Designing a minibinder against a Rhodospirillales response regulator

The surface this binder covers is a patch of helices, strand residues and loops on a DNA-binding response regulator from Rhodospirillales. The binder is a helical protein of 67 residues. All structures here are computed, and every verdict on binding comes from a prediction rather than a measurement.

Target: MLIVEDIPTIAASMQAMLLQAGMDVGLAVSGAEAVEHKRSFQPEVILVDLDLPDMNGISLVERFAGEGDCGLIVVTANDHAAARVAGLETGADDYIVKPVPARELTARIRAVHRRLSKSAEARQLRIFVDFTQRCLTGPTGTRTLLTEAESAALETLLDAAGTGVSRDWLSRVALKRPPHADDRAVDQLMMKLRRKLAEQGASERTILSARRQGYMIADPSLFRMISPEPPATEEATPPDSV

Starting binder: SYIKEKLKAEIRELLEEIEKRVKKSGSKELREVYEYFYVNFEADLSEGELRVLLENVKKFLEELKNQ

Predicted complex (target, then binder):
């Protein structure tokens, strides 16, 4: 938490009260100091008093909103409509008419932090995989069922940790067949798996193909396994392509 | 609790003294500090928060007396 407040007595009292509430609190007494301290302290939430001695506080809020890496609470002098409109136009997460008691400020800081945490989780696509039930679940809880072959293919690709898995190996493990007879069957299996991942919001690049390397998961961090699943397979190095 | 009521009574007396000095000064900044303390005093504070507020209020009054 960074407090940008030019009145030292108020800044010190806010800091003391917020520390009592269990927060790690930095101070800046000017806009210039706020810019420097934001870089070094890396706060999750910044409180900006618009009444700054060295710059237009709205310009500071616009700068921090444009950077988009922290929550912003604007504190303004008494309830003028123009000040409220300016606060809304800056993209701040909350705006408070001063004076504000520290207990209310604590509650608002926590509310902004919760919203940012939920928004960050929602922006980061995660697909939950249950290999026991053979289903995919997206962030919204939508379920997509996998066939046995699709589930085995996905597990094999994930066990390879983003390295390539040959078509021959996928035929053996997922289709349970010799690799020569069904070259198109593996490609059709991958196309079906891609479509089911797309139902969960994944892009068509989630599974990459390379003629000599077979198939791979582009970003394994997209996936999270749902427990309790016993280890179904030992970690195995995928065999080289045919 | 008796401890909270004693803390509140002490803070109230200090705030009354601060208000008088701030009004005489005519300073907008000092009035802003007084109003900040007053809204915290009116909040439903814990004993720990009241002790922090009391220390801050005492320090501010001493600064006013030395001005």
């Amino acid at each position: 938490m960074l407090i940008v407040e030019d009145i030292p007595t108020i800044a010190a009292s806010m800091q003391a009260m917020l520390l009592q509430a269990g927060m790690d609190v930095g101070l800046a007494v000017s806009g210039a100091e706020a810019v420097e301290h934001k870089r070094s302290f890396q706060p999750e939430v910044i409180l900006v008093d618009l009444d700054l001695p060295d710059m237009n506080g709205i310009s500071l809020v616009e700068r921090f909103a444009g950077e988009g890496d922290c929550g912003l609470i604007v504190v303004t002098a008494n309830d003028h409509a123009a000040a409220r409109v300016a606060g809304l136009e800056t993209g701040a997460d909350d705006y408070i008419v001063k004076p504000v008691p520290a207990r209310e400020l604590t509650a608002r800081i926590r509310a902004v932090h919760r919203r940012l945490s939920k928004s960050a989780e929602a922006r980061q696509l995660r697909i939950f995989v249950d290999f026991t039930q053979r289903c995919l679940t997206g962030p919204t809880g939508t379920r997509t069922l996998l066939t046995e072959a699709e589930s085995a293919a996905l597990e094999t690709l994930l066990d390879a940790a983003g390295t390539g898995v040959s078509r021959d190996w996928l035929s053996r493990v997922a289709l349970k067949r010799p690799p020569h007879a069904d070259d198109r069957a593996v490609d059709q299996l991958m196309m079906k798996l891609r479509r089911k991942l797309a139902e969960q919001g994944a892009s068509e690049r989630t599974i990459l193909s390379a003629r000599r390397q077979g198939y791979m998961i582009a970003d394994p961090s997209l996936f999270r396994m749902i427990s309790p699943e016993p280890p179904a397979t030992e970690e195995a190095t995928p065999p080289d392509s045919v | 609790s008796y401890i909270k009521e004693k803390l509140k009574a002490e803070i109230r007396e200090l705030l009354e003294e601060i208000e008088k000095r701030v009004k005489k000064s005519g300073s907008k900044e000092l009035r802003e500090v007084y109003e900040y303390f007053y809204v915290n005093f009116e909040a439903d504070l814990s004993e720990g928060e009241l002790r922090v507020l009391l220390e801050n209020v005492k320090k501010f009054l001493e600064e006013l007396k030395n001005q």

Each round makes several replacements in the parent sequence, meaning the best design so far, and is compared with it. Replaced residues always belong to the binder, and the partners they touch belong to the target.

1. In the binder, Val39 rests on the target's Pro99 and Pro101, the Asp44 backbone hydrogen-bonds to Arg103, Leu53 grazes Met17, and Asn56 hydrogen-bonds to Ser13. What does V39I/D44S/L53Y/N56Q do? Result: It is predicted to impair binding greatly and is dropped. Gln56 touches the target's Ser13 and Ala16 but makes no hydrogen bond, and binder Leu45 leaves Met17. Either loss may contribute.

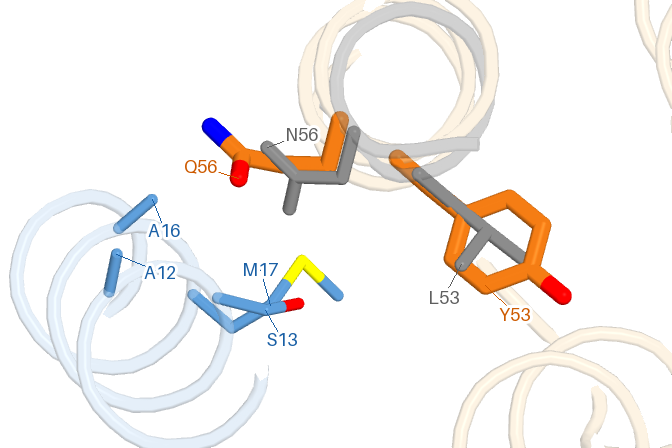
N56Q and L53Y near the target's Ser13, Ala16 and Met17, with old side chains gray, new ones orange and target residues blue. In every panel, a dashed line is a polar contact in that particular model; the description keeps to bonds found in a majority of the models.

2. Tyr36 lies against the target's Ile10 and hydrogen-bonds to Ser13 and the Met14 backbone. Asn40 bonds to the Ala102 backbone, Val52 touches Ala16 and Met17, and Glu63 skims Thr9. How does Y36F/N40P/V52L/E63V fare? Result: The complex is predicted to be strongly destabilized, and the parent stays. No reliable pose emerges, but phenylalanine lacks the tyrosine hydroxyl and proline may distort the second helix.

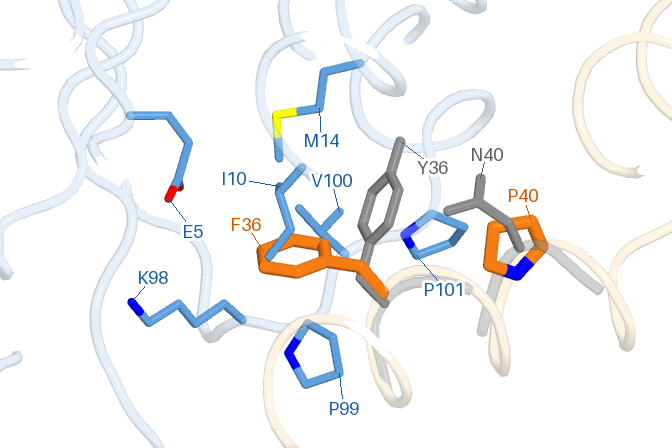
Y36F and N40P, overlaid on the parent pose, near the target's Ile10, Met14 and Pro101.

3. Tyr36 sits by the target's Ile10, Ser13 and Met14, Val39 by Pro99 and Pro101, and loop residues Asp44 and Leu45 by Arg103 and Met17 respectively. What follows from Y36F/V39F/D44Y/L45E? Result: Predicted binding is severely impaired, so nothing is kept. The binder's placement is uncertain. Phe39 may crowd the prolines, and Glu45 puts charge where there was a nonpolar contact.

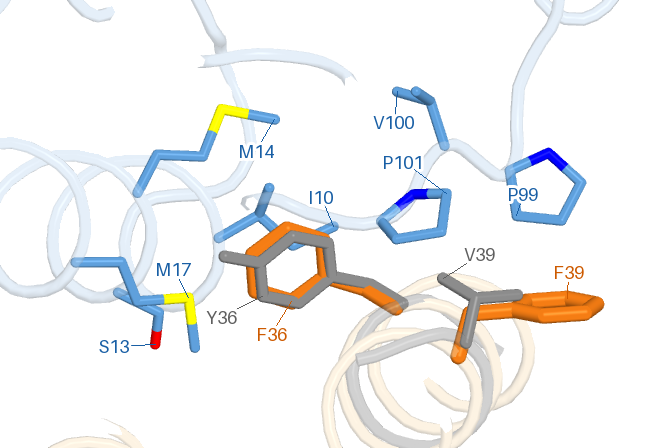
Y36F and V39F near the target's Ile10, Met14, Pro99 and Pro101.

4. Glu29 leans on the target's Ile7, Asn40 touches Pro101 and bonds to the Ala102 backbone, Ala43 brushes Pro101, and Asn56 bonds to Ser13. What is the effect of E29R/N40D/A43M/N56F? Result: The set is predicted to improve binding and gives the new parent sequence. Phe56 covers the target's Ala12, Ser13 and Ala16, Met43 settles on Pro101, Asp40 keeps the backbone bond, and Arg29 forms a salt bridge with Asp6. Binder Tyr36 trades its Ser13 contact and Met14 hydrogen bond for contact with Lys98 and Pro99. Added nonpolar burial plausibly helps, though no single replacement can be credited.

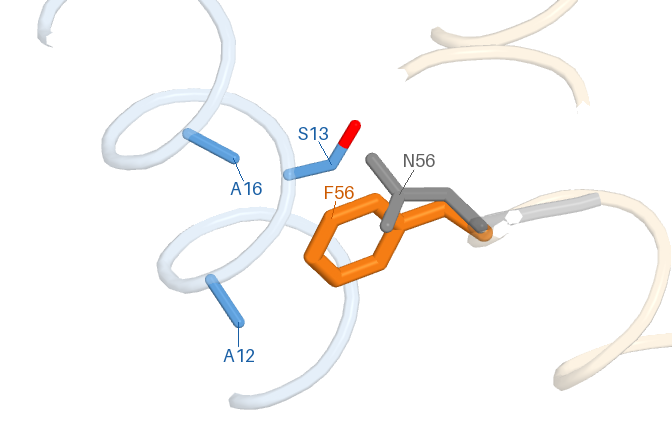
N56F by the target's Ala12, Ser13 and Ala16, with the old binder overlaid on the new pose.

5. Glu32 forms a salt bridge with the target's Lys98, close to the acidic Glu5 and Asp49. Glu42 meets Arg211 and Arg212, Leu45 touches Met17 and Arg103, and Phe60 grazes Thr9. How does E32R/E42D/L45F/F60I compare? Result: It is predicted to destabilize the complex sharply and is discarded. No dependable structure results, but Arg32 would put a positive charge beside the target's Lys98, perhaps outweighing any attraction to the nearby acids.

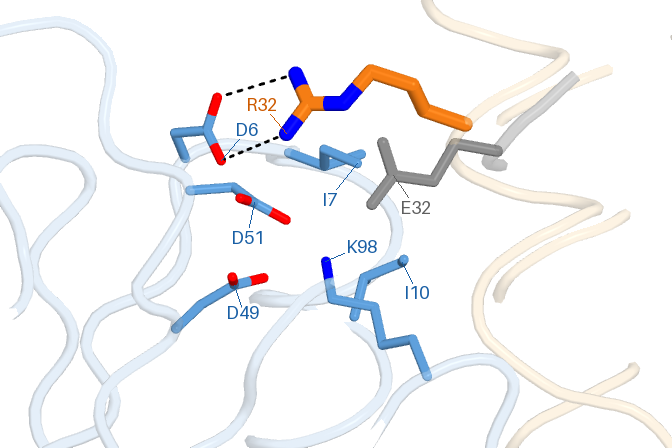
E32R among the target's Ile7, Ile10, Asp49 and Lys98.

6. Glu42 contacts the target's Arg211 and Arg212, the Asp44 backbone bonds to Arg103 and Ser209, Glu49 touches Met17 and pairs with Arg103, and Phe60 skims Thr9. What happens with E42Q/D44I/E49I/F60I? Result: The parent stands, as these are predicted to impair binding heavily. The pose is unresolved. Ile49 cannot form a salt bridge, and a branched Ile44 may reshape the loop.

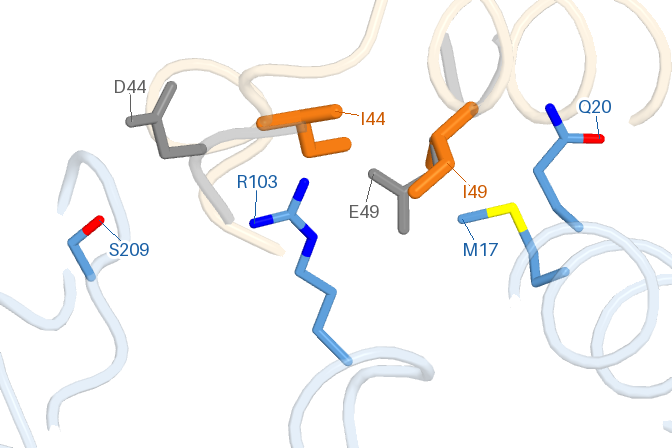
E49I and D44I, overlaid on the parent pose, near the target's Met17, Arg103 and Ser209.

7. Arg29 pairs with the target's Asp6, Val39 touches Pro99 and Pro101, Glu42 meets Arg211 and Arg212, and Val52 lies against Ala16, Met17 and Gln20. Where does R29E/V39A/E42Q/V52I lead? Result: The replacements are predicted to stabilize the complex, and all pass into the parent sequence. Ile52 and Ala39 keep the same partners, perhaps with a closer fit, and binder Met43 gains the target's Arg103. Glu29 gives up the salt bridge and Gln42 has no lasting partner, so those earlier contacts appear dispensable.

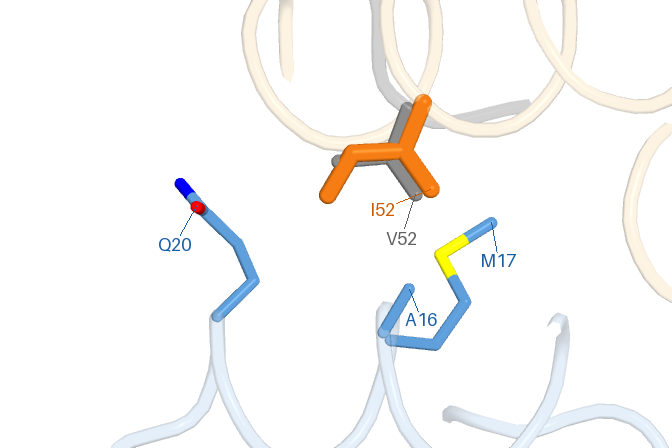
V52I against the target's Ala16, Met17 and Gln20.

8. Glu32 and Glu49 pair with the target's Lys98 and Arg103 respectively, Ile52 covers Ala16, Met17 and Gln20, and Leu53 brushes Met17. What comes of E32Q/E49D/I52N/L53Y? Result: The variant is predicted to impair binding drastically and is set aside. Its docking is uncertain. Gln32 lacks the charge, Asp49 in the binder may be too short, and Asn52 is polar on a largely nonpolar patch.

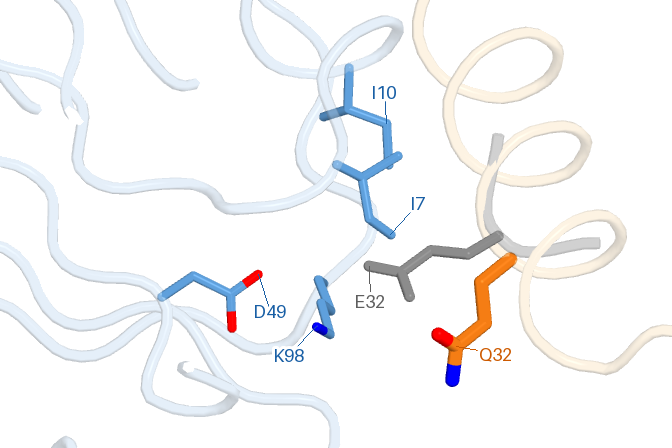
E32Q, overlaid on the parent pose, near the target's Ile7, Ile10 and Lys98.

9. Phe37 lightly touches the target's Thr9 and Ser13, Glu63 grazes Thr9, and Asp44 and Glu49 both engage Arg103. How does the complex respond to F37L/D44N/E49M/E63I? Result: It is predicted to be greatly destabilized, and the parent is unchanged. Without a trustworthy pose the cause is open, but both acids beside the target's Arg103 are gone.

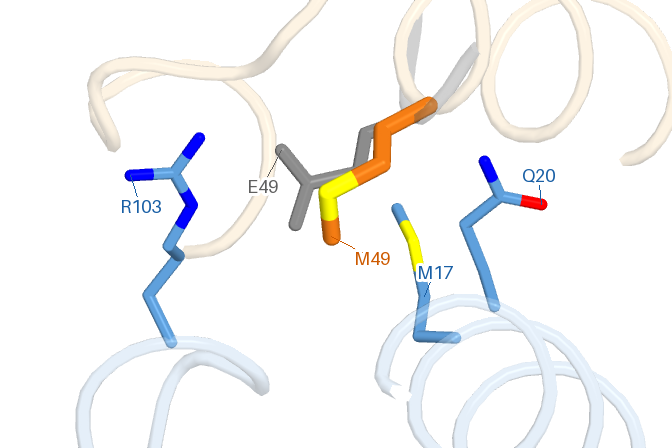
E49M, overlaid on the parent pose, near the target's Met17, Gln20 and Arg103.

10. Glu32 pairs with the target's Lys98, Glu35 rests on Pro99, and Asp44 and Glu49 hold Arg103. What does E32N/E35N/D44E/E49V bring? Result: Binding is predicted to be badly impaired, and none of it carries forward. The model finds no settled arrangement. Neither Asn32 nor Val49 can sustain a salt bridge, a likely cost.

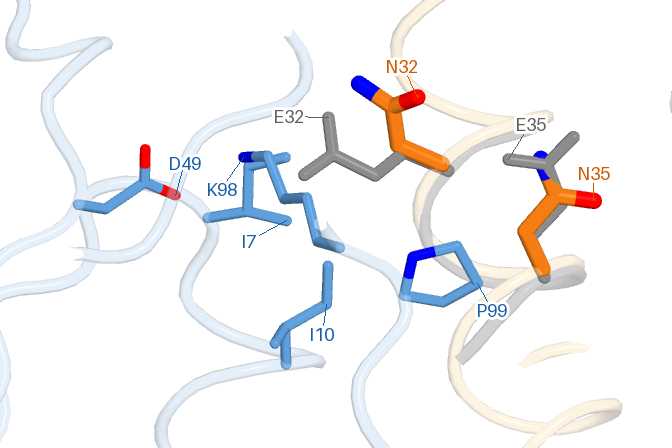
E32N and E35N near the target's Ile10, Lys98 and Pro99.

11. Asp40 bonds to the target's Ala102 backbone, Met43 lies over Pro101 and Arg103, Glu49 pairs with Arg103, and Phe56 covers Ala12, Ser13 and Ala16. How does D40Y/M43L/E49W/F56Y perform? Result: This set is predicted to destabilize the complex severely and is rejected. No clear pose forms. Bulky rings replace acids at 40 and 49, so the extra hydroxyl at 56 need not be the cause.

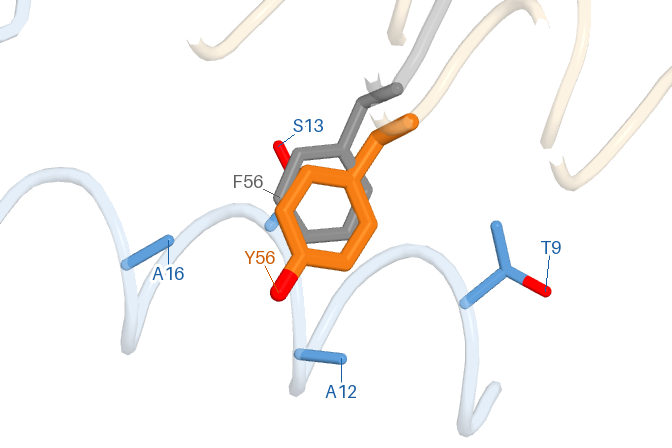
F56Y by the target's Thr9, Ala12, Ser13 and Ala16.

12. Glu32 pairs with the target's Lys98, Phe37 skims Thr9 and Ser13, Asp40 bonds to Ala102, and Phe56 lies across Ala12, Ser13 and Ala16. What is expected of E32K/F37L/D40G/F56E? Result: It is predicted to impair binding by a wide margin, leaving the parent in place. The geometry is uncertain, but Lys32 may repel the target's Lys98, Gly40 has no side chain to bond with, and Glu56 brings charge to an alanine patch.

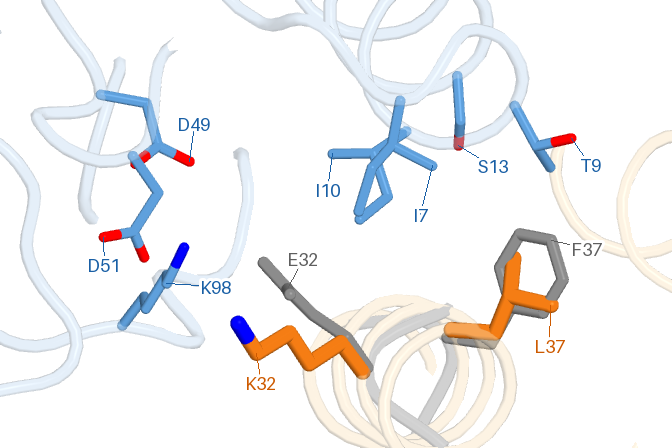
E32K and F37L, overlaid on the parent pose, near the target's Thr9, Ser13 and Lys98.

13. Glu29 touches the target's Ile7, Val33 sits against Thr9 and Ile10, Asp40 bonds to Ala102, and Leu53 grazes Met17. What does E29I/V33I/D40E/L53F change? Result: Strong destabilization of the complex is predicted, and the variant is dropped. With no credible pose, contacts cannot explain this, though longer side chains at 33 and 40 may not fit.

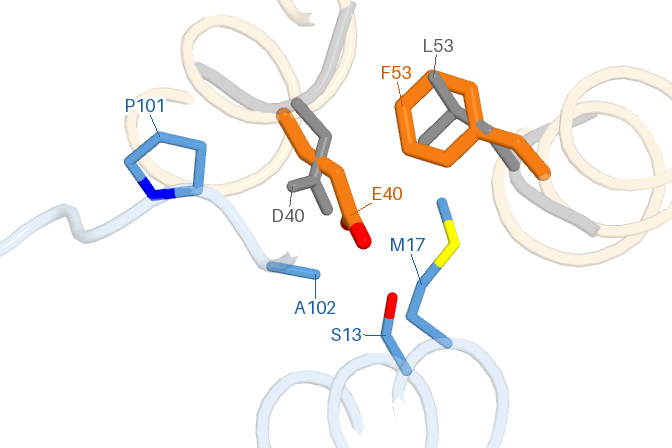
D40E and L53F, overlaid on the parent pose, near the target's Met17, Pro101 and Ala102.

14. Glu29 meets the target's Ile7, Val33 meets Thr9 and Ile10, Met43 covers Pro101 and Arg103, and Glu49 pairs with Arg103. How does E29L/V33N/M43W/E49W turn out? Result: The parent is retained, since the set is predicted to impair binding greatly. The binder is not placed reliably. The tryptophans may crowd the target's Arg103 while the salt bridge is lost.

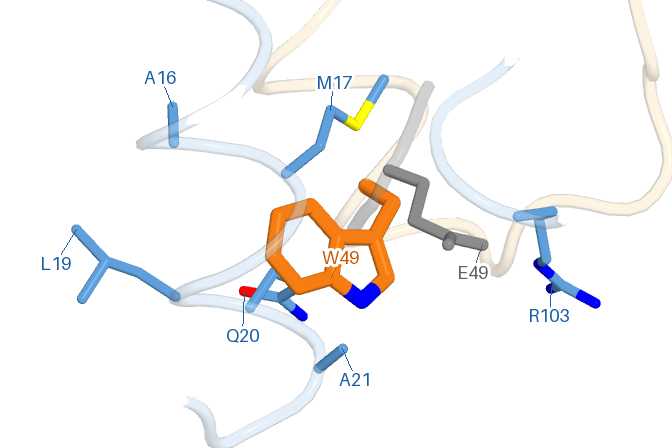
E49W, overlaid on the parent pose, near the target's Met17, Gln20 and Arg103.

15. Glu32 and Glu49 pair with the target's Lys98 and Arg103, Val33 touches Thr9 and Ile10, and Phe56 covers Ala12, Ser13 and Ala16. What about E32L/V33F/E49G/F56L? Result: These are predicted to destabilize the complex heavily and are not kept. The pose is indeterminate, but both charge pairs are removed, and Gly49 may also loosen the third helix.

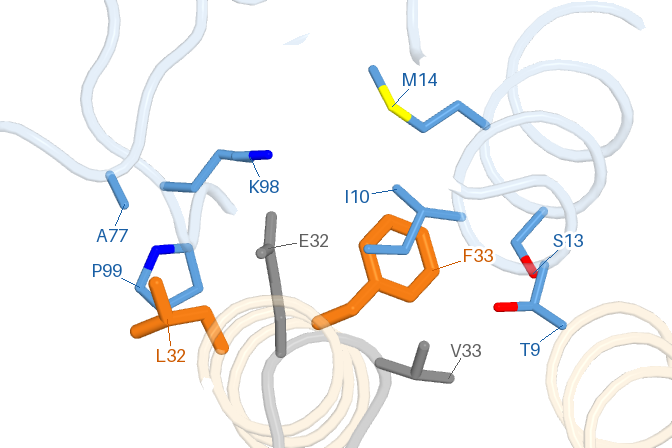
E32L and V33F near the target's Thr9, Ile10 and Lys98.

16. Val33 contacts the target's Thr9 and Ile10, and Tyr36 nestles among Ile10, Met14, Lys98, Pro99 and Val100. The Asp44 backbone bonds to Arg103, and Glu63 brushes Thr9. What follows V33N/Y36F/D44N/E63D? Result: Predicted binding is sharply impaired, so the parent remains. No firm pose is found. Polar Asn33 may suit the target's Ile10 poorly, and Y36F again accompanies a loss without being tested alone.

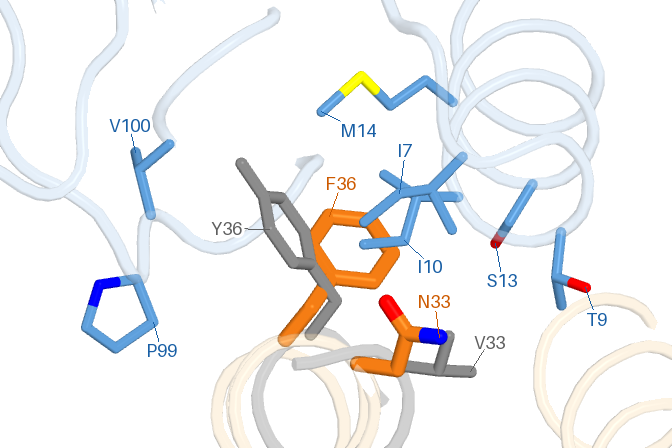
Y36F and V33N near the target's Thr9, Ile10, Met14 and Pro99.

17. Glu29 touches the target's Ile7, Val33 touches Thr9 and Ile10, Ser46 grazes Arg103, and Ile52 covers Ala16, Met17 and Gln20. How does E29S/V33F/S46T/I52V rank? Result: It is predicted to destabilize the complex greatly and is discarded. The placement is doubtful. Earlier parents accommodate Val52, so crowding by Phe33 is a likelier explanation.

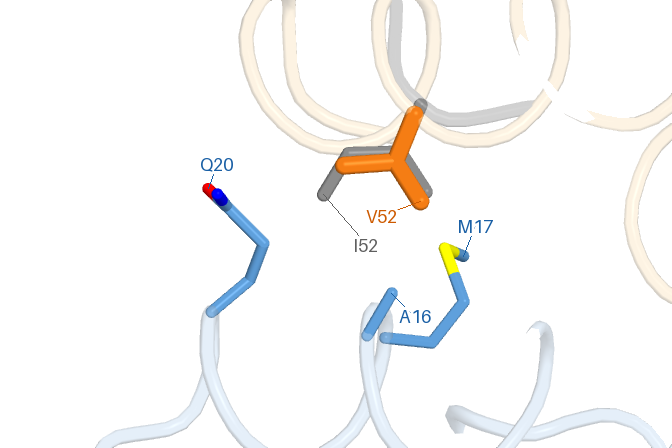
I52V beside the target's Ala16, Met17 and Gln20.

18. Glu29 leans on the target's Ile7, Glu32 and Glu49 pair with Lys98 and Arg103, and Leu53 skims Met17. What is the outcome of E29D/E32Y/E49Q/L53H? Result: The set is predicted to impair binding severely and is not adopted. Tyr32 still touches the target's Ile7, Ile10 and Lys98, and Gln49 still touches Met17, but both salt bridges vanish. Asp29 and His53 have no stable partners, and binder Glu35 and Tyr36 leave the target's Pro99. Packing apparently does not make up for the lost charge pairs, though the other changes may contribute.

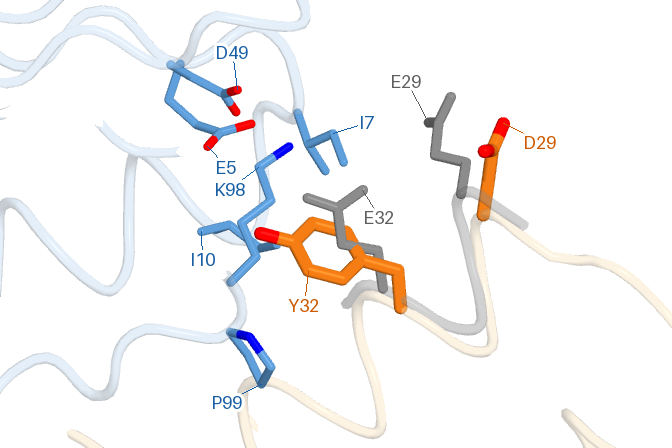
E32Y and E29D near the target's Ile7, Ile10 and Lys98.

The best design comes from round 7 and carries V39A/N40D/E42Q/A43M/V52I/N56F relative to the start. It is predicted to bind far better than the starting binder, with a confidently modelled interface.

Final binder: SYIKEKLKAEIRELLEEIEKRVKKSGSKELREVYEYFYADFQMDLSEGELRILLEFVKKFLEELKNQ

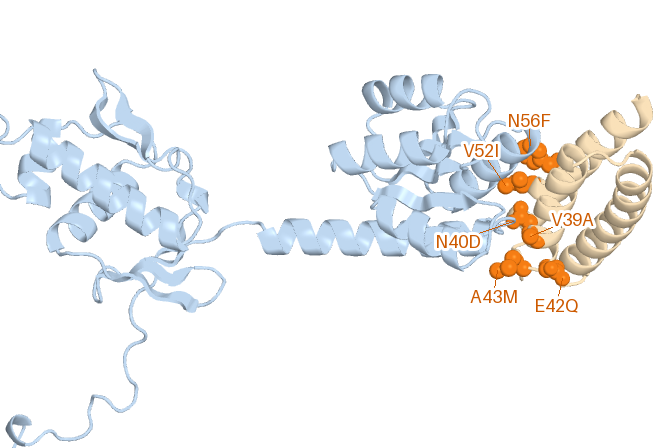
The whole final complex, with the target pale blue, the binder pale orange and side chains that differ from the start as orange spheres.

The predictions favor a binder with a nonpolar center flanked by acids. At the center, Val33 meets the target's Thr9 and Ile10, and Tyr36 fits between Ile10, Met14 and the loop from Lys98 to Val100. A small residue at 39 and methionine at 43 cover that loop's prolines, while a short polar side chain at 40 bonds to the target's Ala102 backbone. On the third helix, Ile52 and Phe56 cover the target's face from Ala12 to Gln20. Glutamates at 32 and 49 pair with the target's Lys98 and Arg103, and the backbone of binder Asp44 also holds Arg103.

The predictions disfavor replacing any of those three acids, putting larger or polar residues at 33, removing the hydroxyl at 36, and placing rings at 39 or 40. Because every round changes several positions together, these preferences are inferences from combinations.